Edits to a minibinder against a Toprim domain-containing protein

The starting design is a helical minibinder of 69 residues, modelled against a Toprim domain-containing protein from Bacillaceae. All structures and binding effects described here are computational predictions, not measurements.

Target sequence: MAKVFSEKVILVEGRSDKLKLLTILAEATEIVCTNGTISNVKLEEILSPLEELPIYAFLDSDKSGEQIRSVVRKVYPEAIHLYTNPVYGEVANTPLDVLASILQRAKIKVKKEFLS

Starting design: GLSPSIRERLERRERLRAQREFARANETEFLRLLARAGISEEELEEIFLNSSVEEFIGFFYFLKARFGQ

The predicted pose of the binder on its target:
């Protein structure tokens, strides 16, 4: 989906996370991968065309994820932080139905097959 | 007094917001016209980021005049 029509932005750590969320999402969402640590400058460069949209950070619960959340809190204090269940540790290890539940609670539309 | 860089960033955000609101309001027709014109997602994004609000809206109506039915 072209960024021009996006309704929300979700920041994830990697491509596997992005692909999982694309399987679930039912609204136009730009999914941005940080690929590990990201600088304030690079984050602003990627998100500047999307800054007026709701921004969500859906990152792992490890040290790398918390480092990225720290950057996001500084640059985009309005961003909403989503967390997977600690038993899974990472977004990539989280079952699709669990991811869908997390997204639904955050008011992000998910495909009909994931509605509970 | 905002610094020039902050002012430029805020002005760009407002411009892009207006352009996106227009695009969403016309989404079905816009997507159809883009397909007929052979304009890729990458090309559309480039136009979106580098156009004024007036230029972006004009782009849509140019496509509509040329490829609309």
């Amino acid at each position: 989906m072209a960024k021009v029509f996006s309704e929300k932005v979700i920041l994830v750590e990697g491509r596997s996370d992005k692909l999982k969320l694309l399987t679930i999402l039912a609204e136009a969402t730009e999914i941005v991968c940080t690929n590990g640590t990201i600088s304030n400058v690079k984050l602003e460069e990627i998100l500047s065309p999307l800054e007026e949209l709701p921004i969500y950070a859906f990152l792992d619960s490890d040290k790398s994820g918390e480092q990225i959340r720290s950057v996001v809190r500084k640059v985009y204090p309005e961003a909403i932080h989503l967390y997977t269940n600690p038993v899974y540790g990472e977004v990539a290890n989280t079952p699709l139905d669990v991811l869908a539940s997390i997204l639904q609670r955050a008011k992000i539309k998910v495909k009909k097959e994931f509605l509970s | 007094g905002l610094s020039p860089s902050i002012r430029e960033r805020l002005e760009r955000r407002e411009r892009l917001r207006a352009q996106r609101e227009f695009a969403r309001a016309n989404e079905t027709e816009f997507l159809r016209l883009l397909a007929r014109a052979g304009i890729s997602e990458e090309e559309l994004e480039e136009i979106f980021l580098n156009s004024s609000v007036e230029e972006f809206i004009g782009f849509f109506y140019f496509l509509k005049a040329r490829f609309g039915q």

The binder's first helix lays a row of arginines along the target's acidic E44, E51 and E52, and its second helix meets target M1 to V4. Both contact target V4, F5 and P49. Each mutant is made from the parent sequence, meaning the best design so far, and compared with it. Edited positions always belong to the binder.

Mutant 1. The edits are L to M at position 16, R to Y at 20, E to Q at 27 and E to S at 45. L16 touches target P49, E27 target F5 and E45 target K3, while R20 pairs with target E52 and hydrogen-bonds to the target backbone. The prediction for this set is that binding is down. No reliable pose emerges. Losing R20 is a plausible cause, since tyrosine cannot replace its charge. The parent sequence stays.

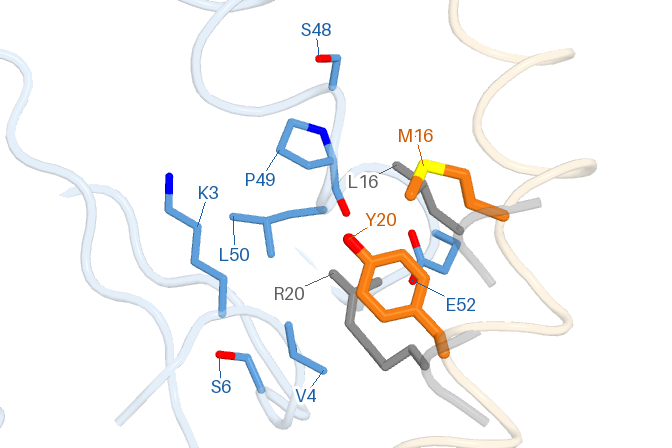
R to Y at 20 and L to M at 16, overlaid on the parent pose near target V4, P49 and E52, with old side chains gray, new ones orange and target residues blue. Dashes in these pictures mark polar contacts in a single prediction; the description keeps to bonds found in a majority of the models.

Mutant 2. The edits are R to Q at position 9, L to M at 16, R to E at 17 and E to M at 45. R9 forms salt bridges with target E44 and E51, and the others touch target P49, E52 and K3, respectively. Together, the edits leave predicted binding about where it was. Q9 loses steady contact and E17 only grazes target E52, but M16 adds contact with target E52 and M45 with target P49. New packing may offset the lost salt bridges. The edits are not kept.

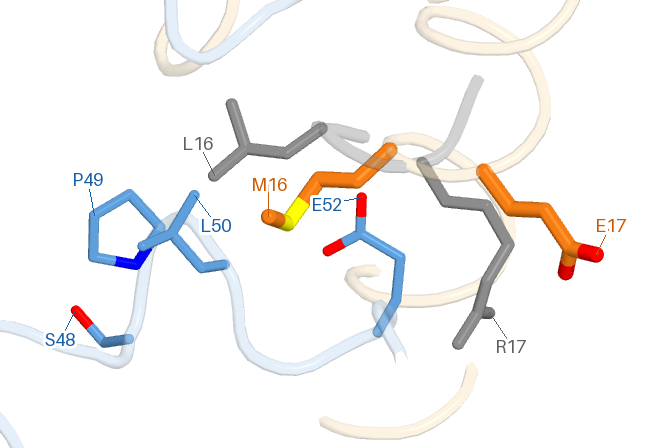
L to M at 16 and R to E at 17, near target P49 and E52.

Mutant 3. The edits are R to H at position 9, R to K at 12, R to W at 13 and R to E at 20. R9 and R13 meet target E51, R12 hydrogen-bonds to target S48, and R20 pairs with target E52. Predicted binding after these edits is greatly reduced, and the complex cannot be modelled with confidence. Removing so much positive charge and placing a glutamate near target E52 probably suits this acidic surface poorly. The mutant is dropped.

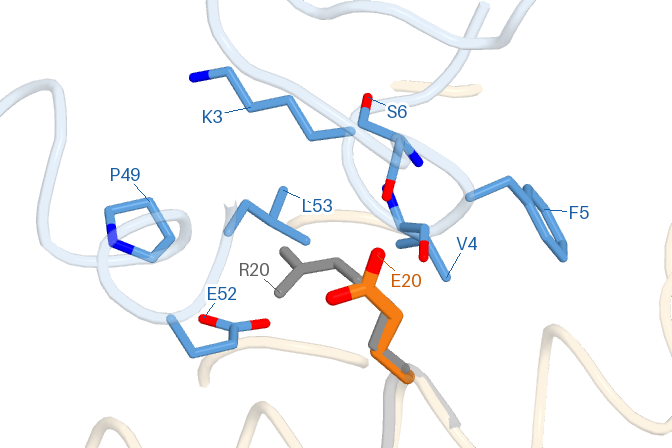
R to E at 20, overlaid on the parent pose near target V4, E52 and L53.

Mutant 4. The edits are L to R at position 16, N to H at 26, F to W at 30 and F to Y at 67. L16 rests on target P49 and F30 on target F5, while the other two have no steady target contact. This mutant's computed binding is on par with that of the parent sequence. R16 forms a salt bridge with target E52, and W30 keeps the contact with target F5. Binder R13 and R17 lose their contacts, so gains and losses may cancel. The parent sequence is retained.

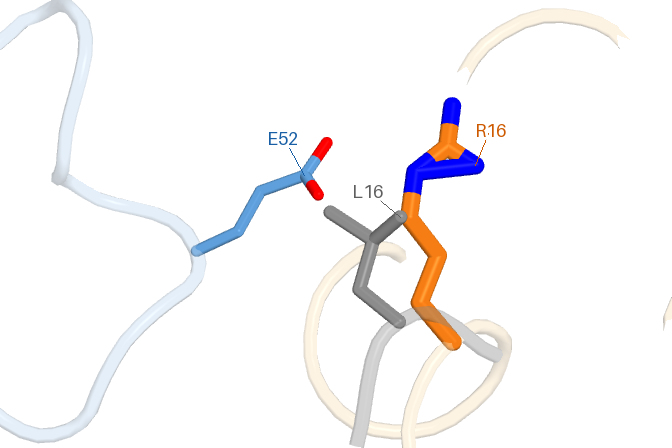
L to R at 16 beside target E52, with the old binder overlaid on the new pose.

Mutant 5. The edit is E to D at position 45, where the glutamate lies against target K3 and forms a salt bridge with it. The call for this edit is that predicted binding is up. D45 keeps both interactions and adds a hydrogen bond to the backbone of target K3. Binder L44, F48 and F56 gain contacts with target A2, K3 and V4, respectively, suggesting that the shorter acid lets the binder sit closer. This mutant becomes the parent sequence.

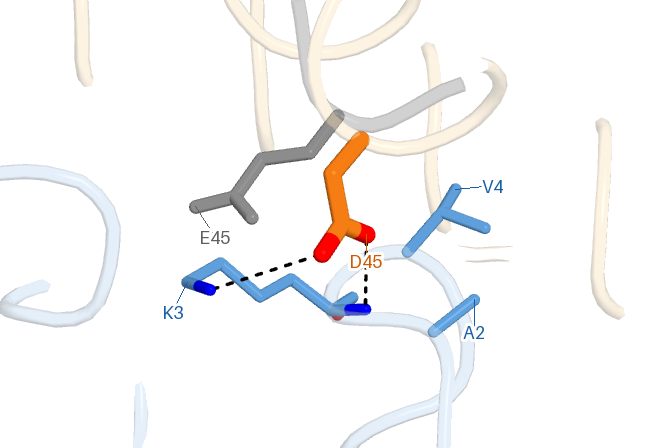
E to D at 45, beside target A2, K3 and V4.

Mutant 6. The edits are L to D at position 31, E to Q at 41, F to L at 48 and F to W at 56. L31 touches target F5, E41 hydrogen-bonds to the backbone of target M1, and both phenylalanines contact target V4. These edits push predicted binding sharply downward, leaving no dependable pose. A charge beside target F5 and reshaped packing around target V4 could each disturb this hydrophobic patch. None is kept.

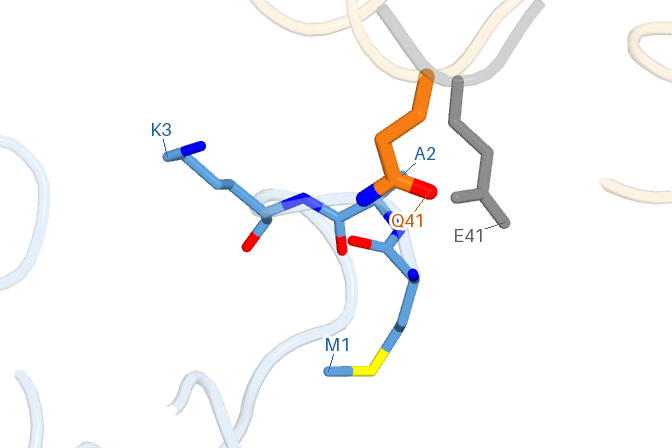
E to Q at 41, overlaid on the parent pose near target M1, A2 and K3.

Mutant 7. The edit is F to Y at position 30, whose ring lies against target F5. Modelled binding after this edit is essentially unchanged. Y30 makes the same contact, so the added hydroxyl appears to be tolerated without contributing. The parent sequence stays.

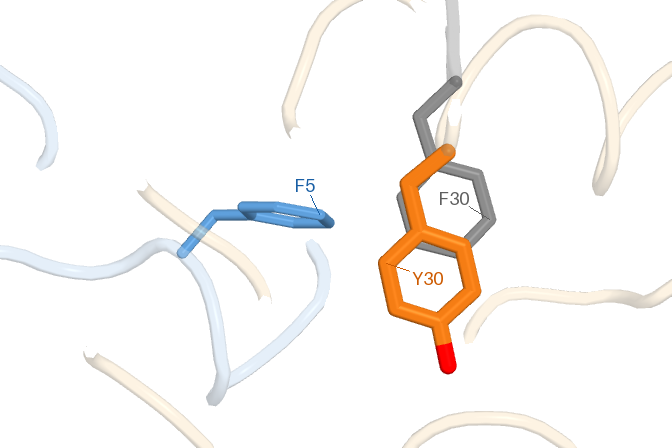
F to Y at 30, beside target F5.

Mutant 8. The edits are L to A at position 16, A to R at 23, L to D at 31 and F to L at 48. L16 touches target P49, A23 and L31 touch target F5, and F48 meets target K3 and V4. This mutant is predicted to bind far more weakly than the parent sequence, and its placement is uncertain. Flanking target F5 with charges while trimming hydrophobic side chains likely spoils the packing. It shares D31 and L48 with mutant 6, but neither is tested alone. The edits are discarded.

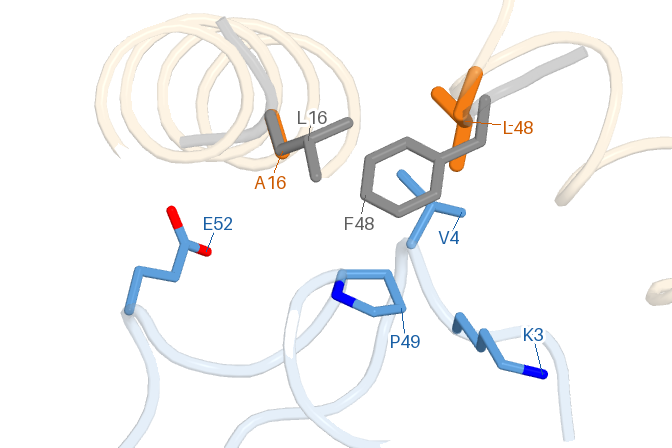
L to A at 16 and F to L at 48, overlaid on the parent pose near target K3, V4 and P49.

Mutant 9. The edit is R to D at position 24, where the arginine hydrogen-bonds to the backbone of target S6. The prediction here is that binding is down. D24 only brushes target V4 and F5. Aspartate is short, cannot donate that hydrogen bond, and may be repelled by nearby target E7. R24 is retained.

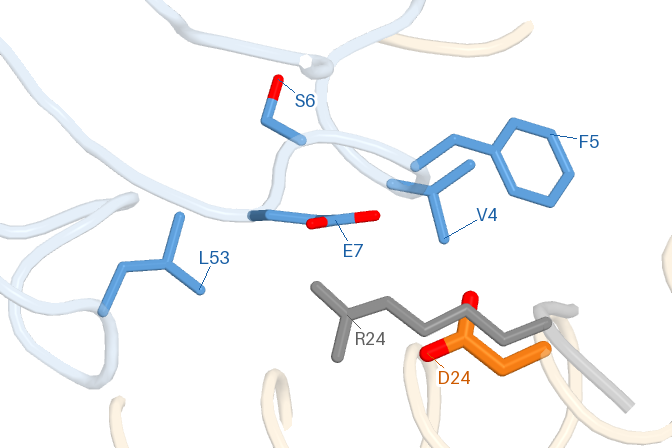
R to D at 24, near target F5, S6 and E7.

Mutant 10. The edit is L to Y at position 31, another neighbour of target F5. This edit moves predicted binding neither way. Y31 still lies against target F5, suggesting room for a larger, mostly nonpolar side chain but no reward for it. The parent sequence stays.

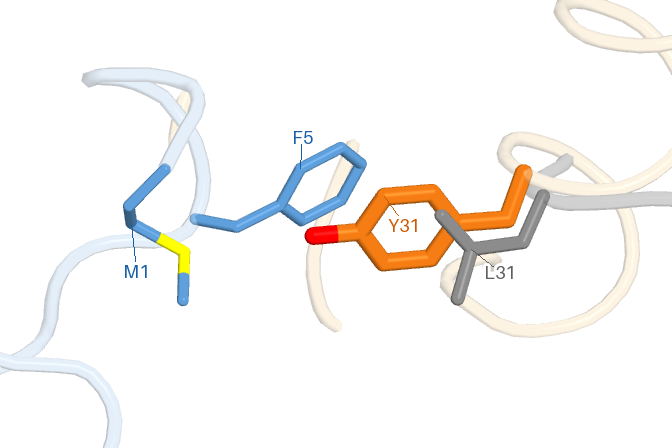
L to Y at 31, near target M1 and F5.

Mutant 11. The edits are L to A at position 16 and D to E at 45. L16 rests on target P49, and D45 engages both the side chain and backbone of target K3. Computed binding after this pair is reduced. A16 loses target P49, and E45 keeps only the salt bridge. The result agrees with mutant 5 in favoring aspartate, though the smaller residue at 16 may share the cost. Neither edit is kept.

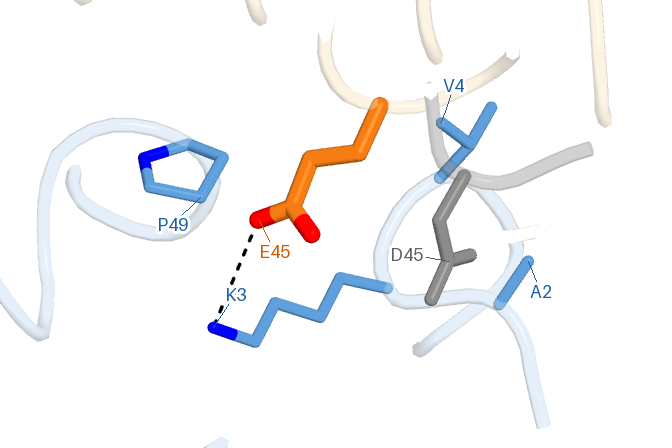
D to E at 45, near target A2, K3 and V4.

Mutant 12. The edits are R to W at position 12, Q to M at 19, E to D at 41 and L to R at 44. R12 hydrogen-bonds to target S48, Q19 grazes target V4, E41 meets target M1 and A2, and L44 contacts target A2 and V4. Predicted binding is far weaker than that of the parent sequence, with no trustworthy pose. R44 is a likely contributor, since it brings charge into a nonpolar contact. The mutant is dropped.

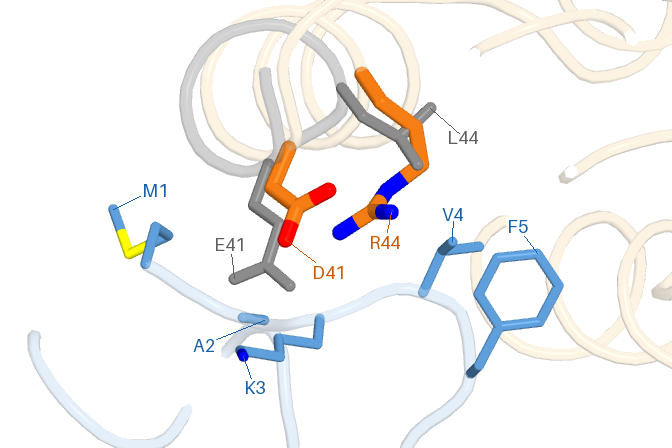
L to R at 44 and E to D at 41, overlaid on the parent pose along target M1 to F5.

Mutant 13. The edit is A to I at position 23, where the small side chain touches target F5. The call for isoleucine is that predicted binding is down. I23 contacts both target V4 and F5, and binder L34 also reaches target F5, so lost contacts do not explain the result. A branched side chain may crowd this spot or suit the helix less well. A23 stays.

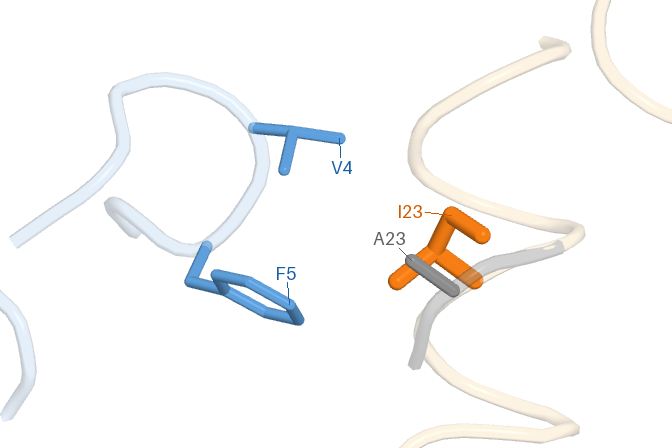
A to I at 23, beside target V4 and F5.

Mutant 14. The edits are L to R at position 16 and L to F at 44. L16 touches target P49, and L44 touches target A2 and V4. The pair pushes predicted binding upward. R16 contacts target P49 and E52 and hydrogen-bonds to the backbone of target S48, while F44 extends the packing to target F5. Both seem well matched to their surroundings, but their shares cannot be separated, and R16 came with no net gain in mutant 4. This mutant becomes the parent sequence.

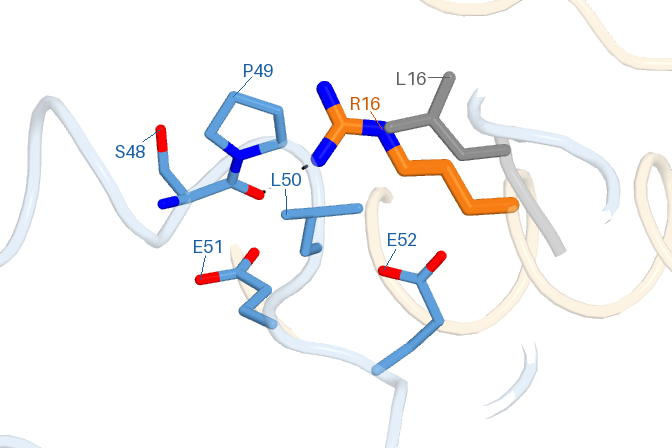
L to R at 16, beside target S48, P49 and E52.

Mutant 15. The edits are R to L at position 13, R to M at 17, A to L at 23 and F to M at 44. R13 contacts target E51 and E52, R17 skims target E52, and A23 and F44 both meet target V4 and F5. Predicted binding after these edits is greatly reduced, and no pose is well supported. Less positive charge, more bulk at 23 and the missing ring at 44 could all contribute. The parent sequence stays.

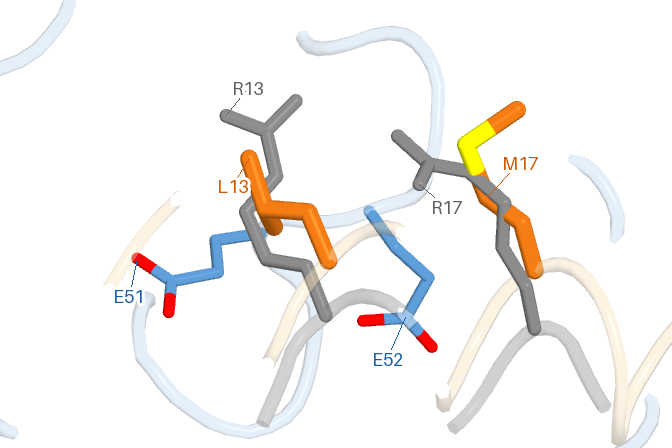
R to L at 13 and R to M at 17, near target E51 and E52.

Mutant 16. The edits are R to L at position 16 and Q to N at 19. R16 engages target S48, P49 and E52, while Q19 only grazes target V4. This mutant's modelled binding is far weaker than that of the parent sequence. L16 keeps only target P49, N19 has no steady contact, and binder R20 loses its hydrogen bond to target S6. Arginine at 16 therefore seems important in this background, although an effect of N19 is not excluded. Neither edit is kept.

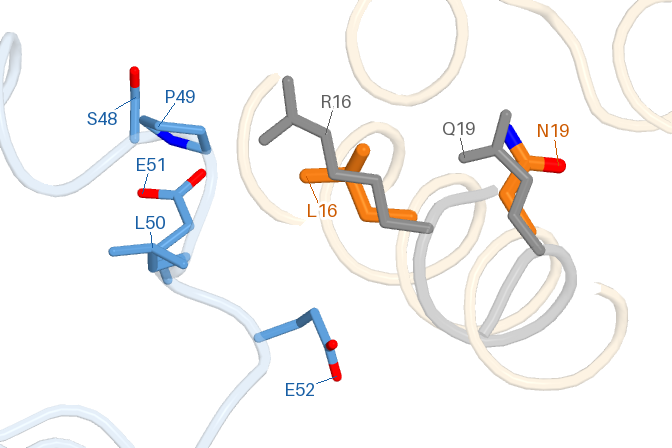
R to L at 16 and Q to N at 19, near target S48, P49 and E52.

Mutant 17. The edit is R to E at position 17, which has only marginal contact with target E52. The prediction for this edit is that binding is sharply down. E17 has no steady target contact, and so small a contact change does not explain the drop. Repulsion from the acidic loop is plausible, but mutant 2 carried the same edit without net loss, so the cost apparently depends on the surrounding sequence. R17 stays.

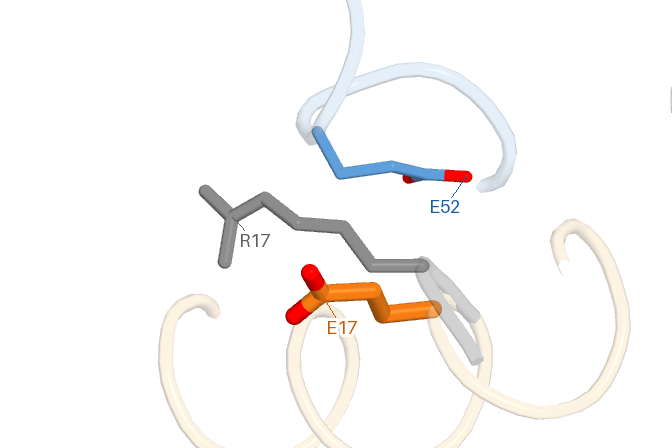
R to E at 17, near target E52.

Mutant 18. The edits are R to E at position 12, E to K at 21, E to K at 27 and E to D at 41. R12 pairs with target E51, E21 has no steady target contact, E27 touches target F5, and E41 hydrogen-bonds to the backbone of target M1 and A2. Together, the edits push predicted binding upward. E12 and K21 have no steady target contact, K27 still touches target F5, and D41 keeps the bond to target M1. Binder R9 regains its salt bridge with target E44, and R16 adds a backbone bond to target P49. Redistributed charge may help these arginines settle, but no single edit can be credited. All four are kept.

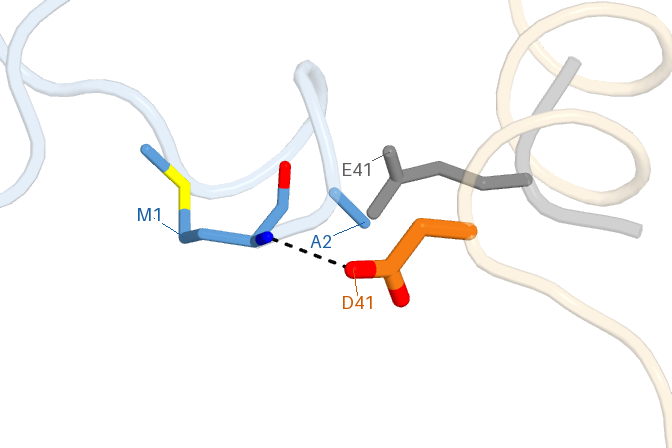
E to D at 41, beside target M1 and A2.

The best design is mutant 18, which combines the edits of mutants 5, 14 and 18. Its interface is modelled with confidence, and it is predicted to bind far better than the starting design.

Final design: GLSPSIRERLEERERRRAQRKFARANKTEFLRLLARAGISDEEFDEIFLNSSVEEFIGFFYFLKARFGQ

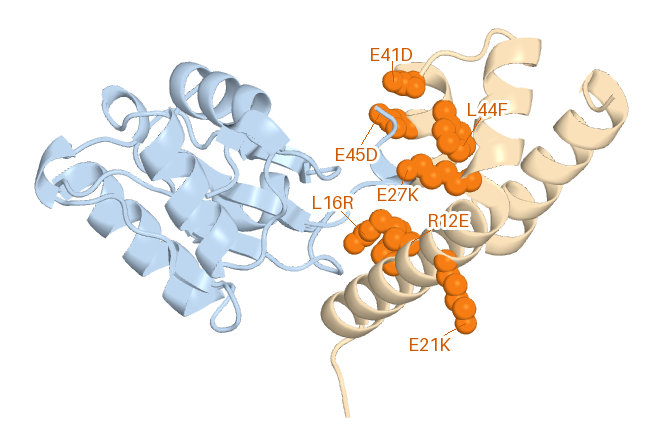
The whole final complex, with the target pale blue, the binder pale orange and side chains that differ from the start shown as orange spheres.

Along the target's acidic surface, the predictions favor long, positively charged side chains. Binder R9 pairs with target E44 and E51, R16 and R20 with target E52, and R24 with target E7. The last three also hydrogen-bond to the target backbone, and R13 and R17 lie against target E51 and E52. Acids at 17, 20 and 24 are best avoided, although the evidence at 17 depends on context and position 20 is never edited alone. Positive charge is not needed everywhere, as the best design carries E12.

Around target V4 and F5, the predictions favor close nonpolar packing, supplied by F44, F48, L31 and a small A23. Tyrosine at 30 or 31 is tolerated without gain. Bulk at 23 is disfavored, and charges at 23, 31 or 44 appear only in mutants with much weaker predicted binding. At the start of the target chain, the best design places short acids within reach of the backbone: D41 at target M1 and, with the clearer support of a single edit, D45 at target K3.